How does an antibody get a grip on a surface where lysines and aspartates are interspersed with small nonpolar patches? The charged groups are comfortable in water, and covering the valines and isoleucines between them means either leaving those charges solvated or offering them new partners. That is the problem posed by our target, a DUF4467 domain-containing protein from Bacillus.

Here is the target sequence: MRRVLGCMVISAVALMSGCSNTYDKEIDKIISLESVKIKDAKKDIDKVERDKTCIKVYEDGRLIELNYKIRKGDSVSAYYKNIKGNYKWVVDSVAKATVNLEGKPVYQENNCE

And here is the starting antibody Fv: VH: EVQLVESGGGVVQPGRSLRLSCAASGFTFSDSPMHWVRQAPGKGLEWVAVILPSNDFSYYADSVKGRFTISRDNSKSTLYLQMNNLRAEDTAVYYCAREVHIGTGPDGDHATFIAYWGQGTLVTVSS VL: QSVLTQPPSVSAAPGQKVTISCSGSSSNIGNNDVSWYQQLPGTAPKLLIYDDDERPSGIPDRFSGSKSGTSATLGITGLQTGDEADYYCGTKNSNGRGWVFGGGTKLTVL

Predicted structure:
């Protein structure tokens, strides 16, 4: 699947809306939050780059999953739950209790392994 | 039942090192964020550090960054705090603490709190 | 100085009611649920209230919590001498990973 700029985007789960996808602002905020998290943890990267991150949005945006690399061969998964209009980082067990992570995301960008 | 038992406290001189341990039982240790929280004599609670489930990311209060290292061994259900370059202001009771998350609603409601505390281990940094 | 502000002490007679305030900001209480901790003399803290106003099993209903905006309140009615303790509010800090606590309130029951 390929990220497309413009009014139409195609995903494995659903057609992505084009010009400003429904989750664009939320994803940028979450990328910023996760970048602070990784910088504070002093890993070998100091920010999370959206174009290098597998991003999956579940169930009308109830949960957003990030998967990115911090070191050659090392992957990080992070989950952000929509709590009353604000996305907050949650542990894996809350993410699994919130949505079916084995289901198809409603929006996905970048190559997801 | 959940149990958290700290050990490793003692009297040490400034500049020296000490390693605290917390033996955990009664829950799935690898699934919980685990914390150290300290309390200087006659003072309030001060958060020190956390280690997250998965990936073992760790974060620190500014007062201990670069000197303290939180870690864990999931196979032994044991949390650690390595304290280097100790200072007089690090004198405190150190509590091992388990953070719990609950929330199942479609509205995204979820609560986060420190449900369980150990009884603490005293660290005294004195010349 | 504590990020969350509590009065240093409160007191009342047995059978009376007290409230303990906890004042923070939008970056902590305003965006995160509040929990309260009771520390009896010489003991570890114990969870008293979570999710702003929920009581864990075993906590009597004379303990109550509330939150409005960036402030939280612990209420204790029917005071007993065994309630004499330090009380702390706590919440996630602005990055959502660590904790901040109030400076604590010493409750004296006269």
């Amino acid at each position: 699947m390929r990220r497309v700029l413009g009014c139409m985007v195609i995903s494995a789960v659903a057609l992505m809306s084009g010009c400003s996808n429904t989750y664009d602002k939320e994803i940028d905020k979450i990328i910023s939050l996760e970048s602070v998290k990784i910088k504070d943890a002093k890993k070998d990267i100091d920010k999370v780059e959206r174009d290098k991150t597998c991003i999956k949005v579940y169930e009308d945006g109830r949960l957003i999953e990030l998967n990115y690399k911090i070191r050659k061969g090392d992957s990080v998964s992070a989950y952000y739950k929509n709590i009353k209009g604000n996305y907050k980082w949650v542990v894996d067990s809350v993410a699994k209790a919130t949505v079916n992570l084995e289901g198809k995301p409603v929006y996905q960008e970048n190559n997801c392994e | 039942e959940v149990q958290l038992v700290e050990s490793g406290g003692g009297v040490v001189q400034p500049g020296r090192s000490l390693r605290l341990s917390c033996a955990a039982s009664g829950f799935t240790f690898s699934d919980s964020p685990m914390h150290w929280v300290r309390q200087a004599p006659g003072k309030g609670l001060e958060w020190v550090a956390v280690i997250l489930p998965s990936n073992d990311f760790s974060y620190y209060a500014d007062s201990v960054k670069g000197r303290f290292t939180i870690s864990r061994d999931n196979s032994k259900s044991t949390l650690y705090l390595q304290m280097n370059n100790l200072r007089a202001e690090d004198t405190a009771v150190y509590y091992c603490a388990r953070e719990v998350h609950i929330g199942t609603g479609p509205d995204g409601d979820h609560a986060t709190f420190i449900a369980y505390w150990g009884q603490g281990t005293l660290v005294t940094v004195s010349s | 100085q504590s990020v969350l502000t509590q009065p240093p002490s409160v007191s009342a007679a047995p059978g009376q009611k007290v409230t303990i305030s906890c004042s923070g900001s939008s970056s902590n209480i305003g965006n995160n649920d509040v929990s309260w901790y009771q520390q009896l003399p010489g003991t570890a803290p114990k969870l008293l209230i979570y999710d702003d106003d929920e009581r864990p099993s075993g906590i009597p209903d004379r303990f109550s919590g509330s939150k409005s905006g960036t402030s939280a309140t612990l209420g204790i009615t029917g005071l007993q001498t065994g309630d004499e303790a330090d009380y702390y509010c706590g919440t996630k800090n602005s990055n959502g990973r660590g904790w901040v606590f109030g400076g604590g309130t010493k409750l004296t029951v006269l």

Every structure and binding outcome here is a computer prediction, not a measurement. Numbering runs sequentially along each chain, and I'll mark antibody residues as heavy or light.

At the outset, heavy Phe57 and Tyr59 of CDR-H2 lie against the target helix bearing Lys37 and Ala41. Heavy Pro33, Leu52, His101 and His110 cover the target's Trp89, Val90 and Val91, while light Arg97 pairs with target Asp40. Each candidate is made from the best design so far, which I'll call the parent, and is compared with it.

We begin with heavy Pro33→Ile/Ser58→Lys/Tyr59→Gly/Gly108→Asp, spread over all three heavy CDRs, and the predicted effect is negative. The antibody can no longer be placed reliably on the target. In the parent, heavy Pro33 rests on target Val91, and heavy Tyr59 hydrogen-bonds to the backbone of target Lys37. Removing that tyrosine is a plausible cause, but the four changes cannot be separated.

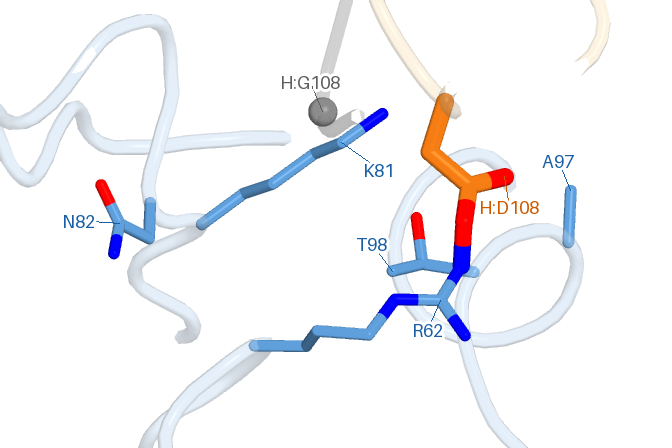
Heavy Gly108→Asp near target Arg62, Lys81 and Asn82, with the old side chain in gray, the new one in orange and target residues in blue. Only one of the repeated predictions is pictured each time, with dashes for its possible hydrogen bonds; some don't hold up in repeat predictions, and the text doesn't count them.

Heavy Asp109→Glu, in CDR-H3, leaves predicted affinity about where it was. The backbone keeps its hydrogen bond to target Lys81, but the longer acid loses the salt bridge to target Lys84. New contacts from heavy Gly103 to target Lys81 and heavy Thr104 to target Ala97 may compensate. We keep the parent.

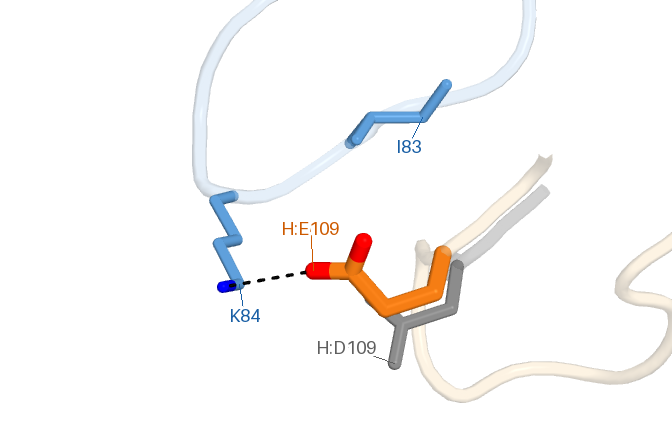
Heavy Asp109→Glu beside target Ile83 and Lys84.

Heavy Asn55→Tyr, in CDR-H2, is predicted to strengthen binding greatly. The asparagine only grazes the target strand from Ser75 to Ser77. Tyrosine reaches target Ile70, Asp74 and Val76, and hydrogen-bonds to Asp74. Its ring and hydroxyl seem well matched to a patch that is part hydrocarbon and part polar. Elsewhere, heavy Gly103 gains a backbone bond to target Lys81, and heavy Pro53 leaves target Val91. This candidate becomes the parent.

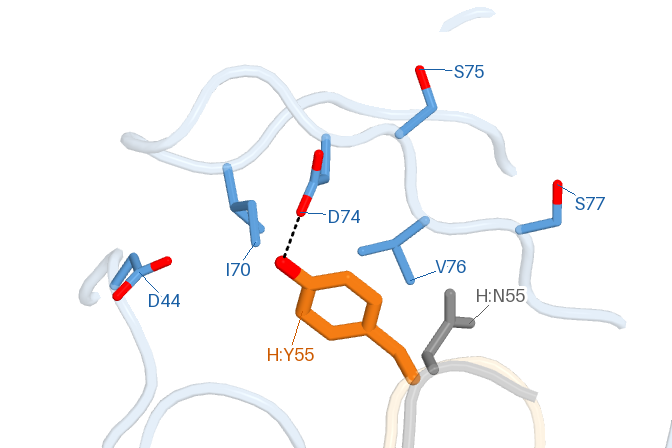
Heavy Asn55→Tyr among target Ile70, Asp74, Val76 and Ser77.

With heavy His110→Tyr, in CDR-H3, the predicted effect is neutral. Histidine sits against target Ile83, Val90 and Val94; tyrosine retains Ile83 and Val90. This nonpolar patch apparently accepts either ring, and the parent stays.

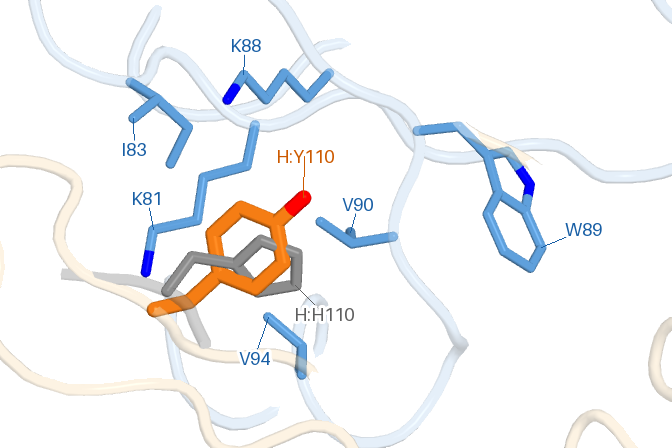
Heavy His110→Tyr with target Ile83, Val90 and Val94.

Now take heavy Tyr55→Ser/Asp56→Ser/His110→Tyr/Thr112→Ser, across CDR-H2 and CDR-H3. Predicted affinity falls sharply, and no dependable bound structure emerges. In the parent, heavy Asp56 only brushes target Lys43 and heavy Thr112 has no stable partner. Since the histidine change is neutral alone, suspicion falls on losing the heavy Tyr55 ring, although this candidate does not isolate it.

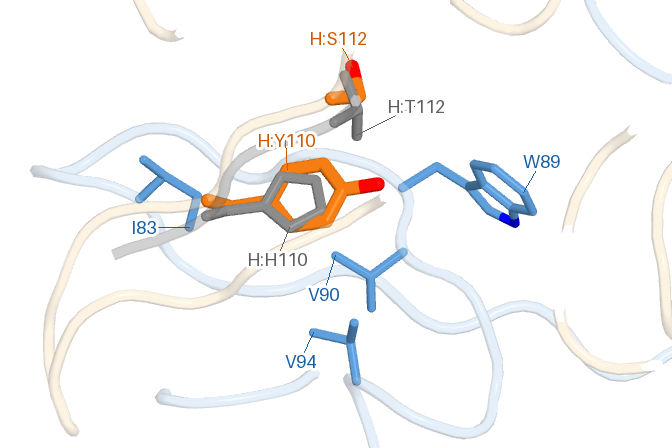
Heavy His110→Tyr/Thr112→Ser with target Ile83, Trp89, Val90 and Val94.

Heavy Gly108→Glu, in CDR-H3, is predicted to weaken binding. Where glycine only skims target Lys81, glutamate forms a backbone hydrogen bond to it, and other heavy residues gain contacts with target Arg62, Val91 and Val94. So the contacts don't explain the result. Perhaps the loop needs glycine's flexibility, or tolerates another negative charge poorly.

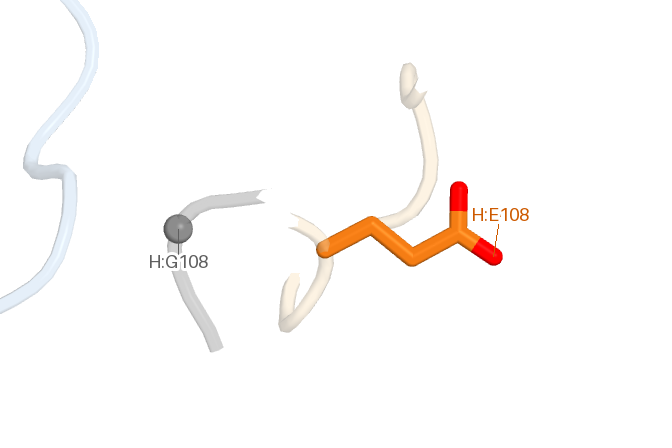
Heavy Gly108→Glu, with the parent superimposed on the candidate's pose.

For heavy Tyr55→Asn/Thr104→Val/Asp107→Gly/His110→Tyr, in CDR-H2 and CDR-H3, the modelled interface deteriorates severely. The binding geometry becomes too uncertain to read. Restoring asparagine removes the ring that lies on target Ile70 and Val76, which probably matters. Yet the starting antibody docks with that asparagine, so the other changes may contribute, even though heavy Asp107 has no lasting target contact.

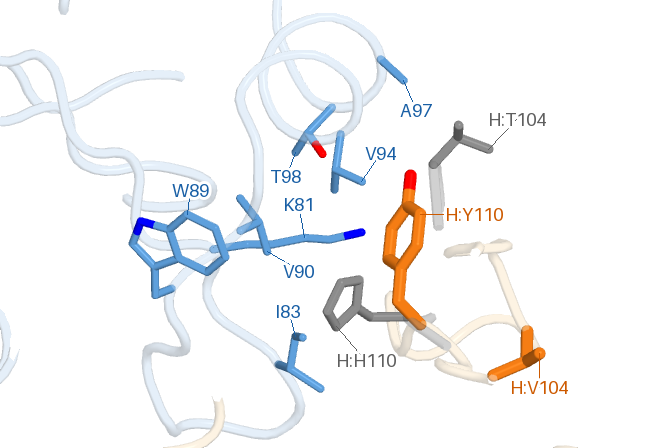
Heavy Thr104→Val/His110→Tyr with target Lys81, Ile83, Val90 and Ala97.

Heavy Asp109→Glu comes up again, now on the parent carrying heavy Tyr55, and predicted binding is essentially unchanged. A glancing contact with target Lys81 becomes a backbone hydrogen bond. Heavy Pro53 also meets target Trp89, while heavy His110 slips off target Val94. These exchanges seem to balance, and aspartate is retained.

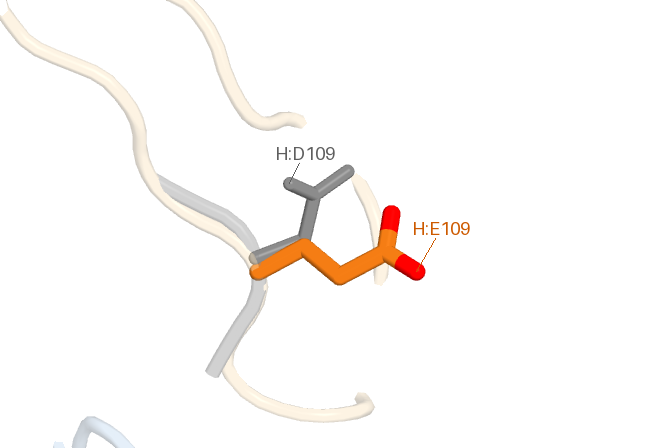
Heavy Asp109→Glu in close-up.

What about heavy Tyr55→Phe, in CDR-H2? It is predicted to impair binding. Only the hydroxyl is removed, but the hydrogen bond to target Asp74 goes with it, and the ring leaves target Ile70 to lie on Ser75 and Val76. Heavy Gly103 also loses its bond to target Lys81. I infer that the hydroxyl both supplies a polar contact and helps position the ring.

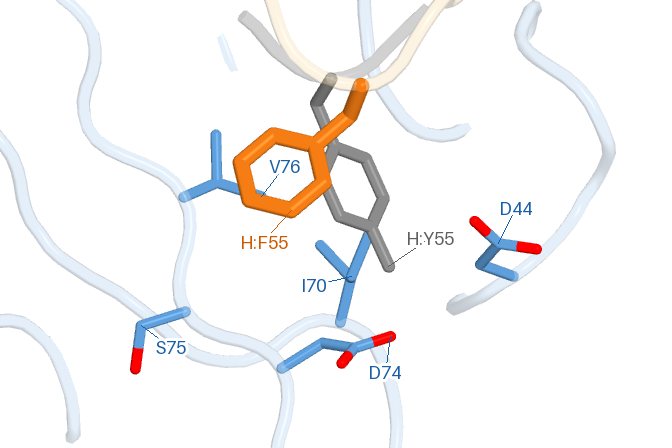
Heavy Tyr55→Phe among target Ile70, Asp74, Ser75 and Val76.

At the same position, heavy Tyr55→Pro has a strongly negative predicted effect, with no trustworthy placement of the antibody. Proline offers neither the reach toward target Ile70 nor a donor for target Asp74, and its constrained backbone may also distort CDR-H2. The parent keeps its tyrosine.

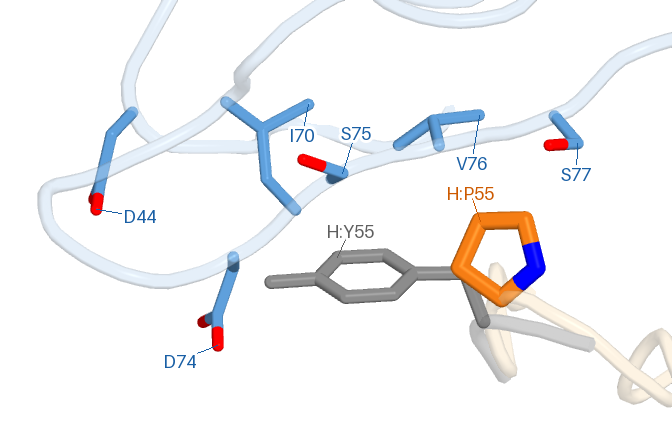
Heavy Tyr55→Pro with target Ile70, Asp74 and Val76.

With heavy Pro106→Asp, in CDR-H3, predicted affinity falls steeply. Proline leans against target Arg62, so you might expect an acid here to form a salt bridge. Instead the aspartate finds no steady partner, and light Arg97 loses its salt bridge to target Asp40. A small, strongly hydrated group may be a poor substitute for a ring's packing surface.

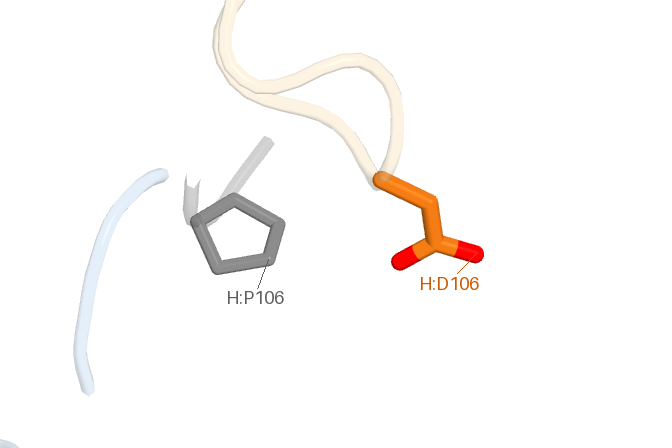
Heavy Pro106→Asp, with the parent overlaid on the candidate's pose.

Heavy His110→Trp, also in CDR-H3, is predicted to weaken binding drastically. We have no reliable complex to inspect. Histidine and tyrosine both fit against target Ile83 and Val90, so the likeliest reading is that tryptophan's fused rings are too broad for the space.

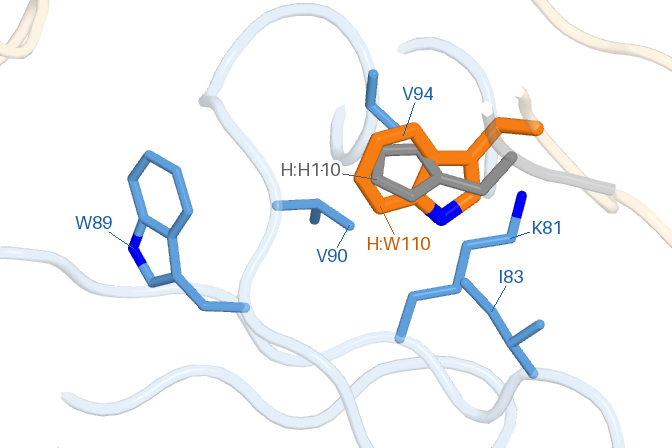
Heavy His110→Trp with target Ile83, Trp89, Val90 and Val94.

In the same loop, heavy Gly105→Tyr makes the modelled interface deteriorate. Glycine hydrogen-bonds through its backbone to target Lys81, whereas tyrosine makes no persistent contact, and heavy Gly103 lets go of that lysine as well. A bulky side chain probably reshapes the stretch of backbone that engages it.

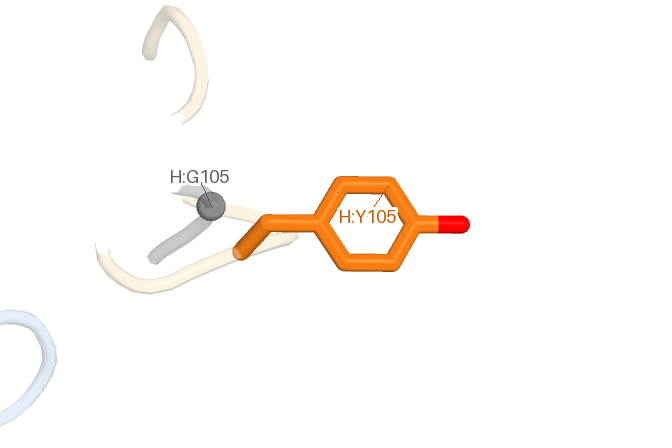
Heavy Gly105→Tyr in close-up.

Now take heavy Ser58→Ala/His101→Gln/Thr104→Val/His110→Tyr, across CDR-H2 and CDR-H3. Predicted affinity rises, and this candidate becomes the parent. Heavy Gln101 keeps histidine's contact with target Val91 and adds a hydrogen bond to its backbone. Heavy Tyr110 stays on target Ile83 and Val90 while exchanging Val94 for Lys88. Heavy Ala58, like the serine, is marginal to the interface. Heavy Val104 gives up target Ala97 and merely brushes Lys81, to which heavy Gly103 loses its bond. The glutamine's flexible amide is an attractive explanation, but it is never tested alone, so the gain belongs to the set.

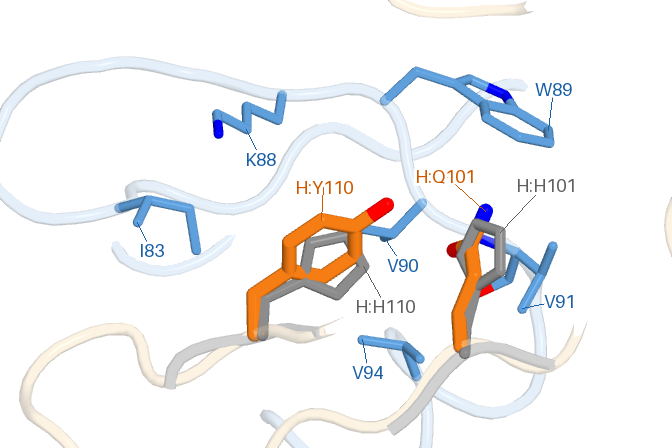
Heavy His101→Gln/His110→Tyr with target Ile83, Lys88, Val90 and Val91.

Heavy Tyr59→Gln, in CDR-H2, is predicted to impair binding severely, and the docking becomes uncertain. Tyrosine lies across target Asp40 and Ala41 while hydrogen-bonding to the backbone of Lys37. Glutamine can donate a hydrogen bond too, but presumably lacks the reach and flat surface to do both jobs. That fits the earlier candidate with glycine here.

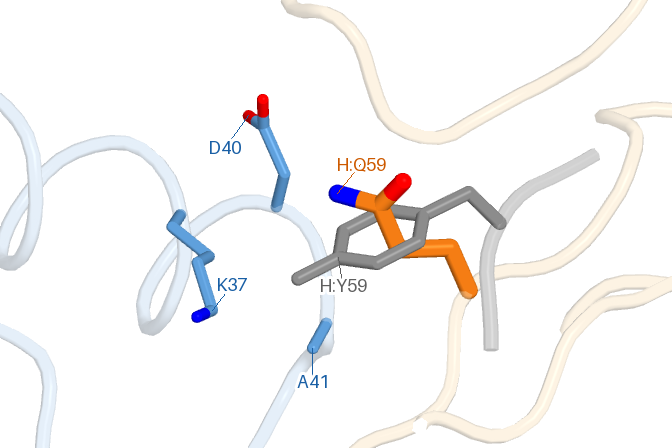
Heavy Tyr59→Gln beside target Lys37, Asp40 and Ala41.

For heavy Pro106→Trp, in CDR-H3, the modelled interface is about as good as before. In this parent proline only just reaches target Arg62, while tryptophan settles against both Arg62 and Glu59 of the target. There seems to be room for a large ring but no reward, so proline stays. That nearby target glutamate might also help explain the aspartate result.

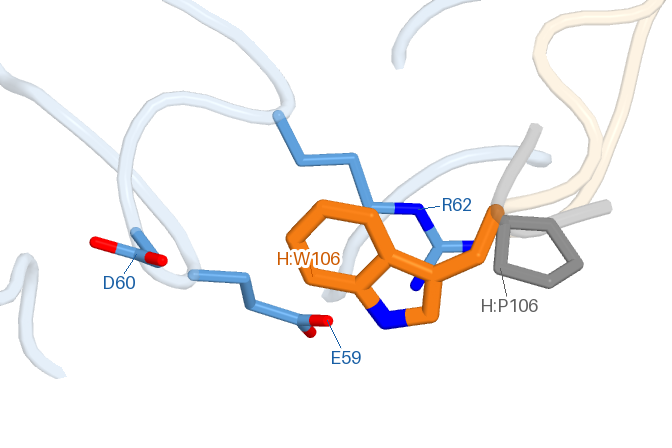
Heavy Pro106→Trp with target Glu59, Asp60 and Arg62.

With heavy Asp56→Gly, in CDR-H2, the modelled interface improves. Aspartate has no consistent target contact in this parent, whereas glycine makes a backbone hydrogen bond to target Lys43. Glycine may let the loop turn a carbonyl toward the lysine. Notice that an acid near a lysine is no guarantee of a salt bridge. This change is kept.

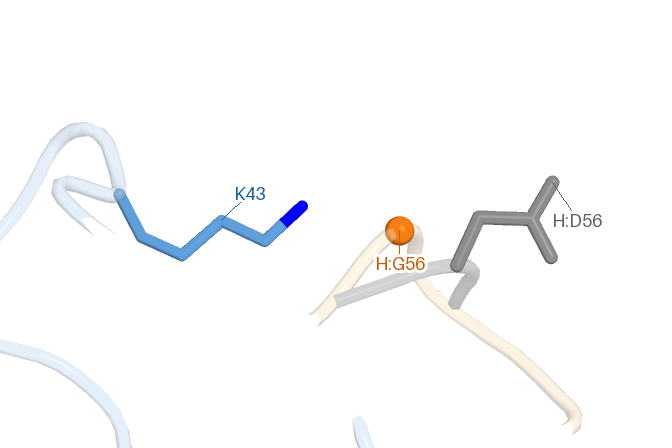
Heavy Asp56→Gly beside target Lys43.

That candidate is the best design overall, and here is its sequence: VH: EVQLVESGGGVVQPGRSLRLSCAASGFTFSDSPMHWVRQAPGKGLEWVAVILPSYGFAYYADSVKGRFTISRDNSKSTLYLQMNNLRAEDTAVYYCAREVQIGVGPDGDYATFIAYWGQGTLVTVSS VL: QSVLTQPPSVSAAPGQKVTISCSGSSSNIGNNDVSWYQQLPGTAPKLLIYDDDERPSGIPDRFSGSKSGTSATLGITGLQTGDEADYYCGTKNSNGRGWVFGGGTKLTVL

It carries heavy Asn55→Tyr/Asp56→Gly/Ser58→Ala/His101→Gln/Thr104→Val/His110→Tyr. Its interface is confidently modelled, and its predicted binding is far stronger than at the start. Heavy Tyr55 still lies on target Val76, but its side chain now hydrogen-bonds to the backbone of target Ser77 instead of to Asp74, and its own backbone engages target Lys43.

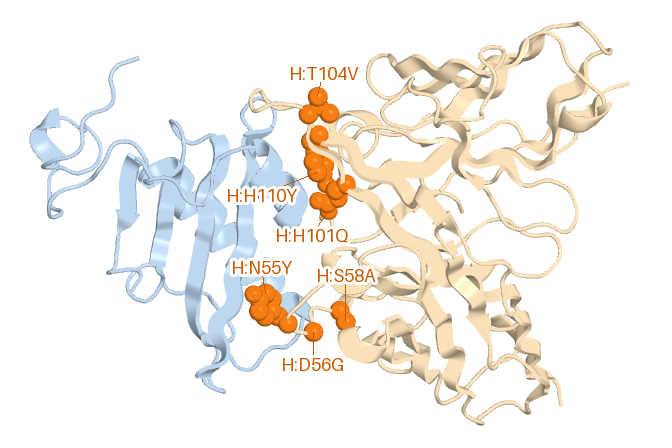
The whole final complex, with the target in pale blue, the antibody in pale orange and side chains that differ from the start as orange spheres.

So what does this target want? The predictions favor an aromatic CDR-H2, with tyrosines at heavy 55 and 59, each combining ring packing with a hydrogen bond. Between them, heavy Phe57 spans the target helix and Val76. That residue is never varied, nor are heavy Leu52 on target Trp89, light Asn31 and Asn32 on target Lys88, or light Arg97 on target Asp40, so the case for them rests on contacts alone.

Near target Lys43 and Lys81, the predictions favor glycine at heavy 56, 105 and 108, with the first two offering backbone hydrogen bonds. Heavy 110 suits a single ring against target Ile83 and Val90, and heavy 106 accepts proline or tryptophan against target Arg62. Glutamine at heavy 101, which joins heavy Pro33 on target Val91, is favored as part of a combination.

They argue against giving up either CDR-H2 tyrosine, against tryptophan at heavy 110 or bulk at heavy 105, and against acids at heavy 106 or 108. For all the lysines on this surface, no added negative charge improves predicted binding; the favored designs meet it with fitted rings and neutral hydrogen bonds.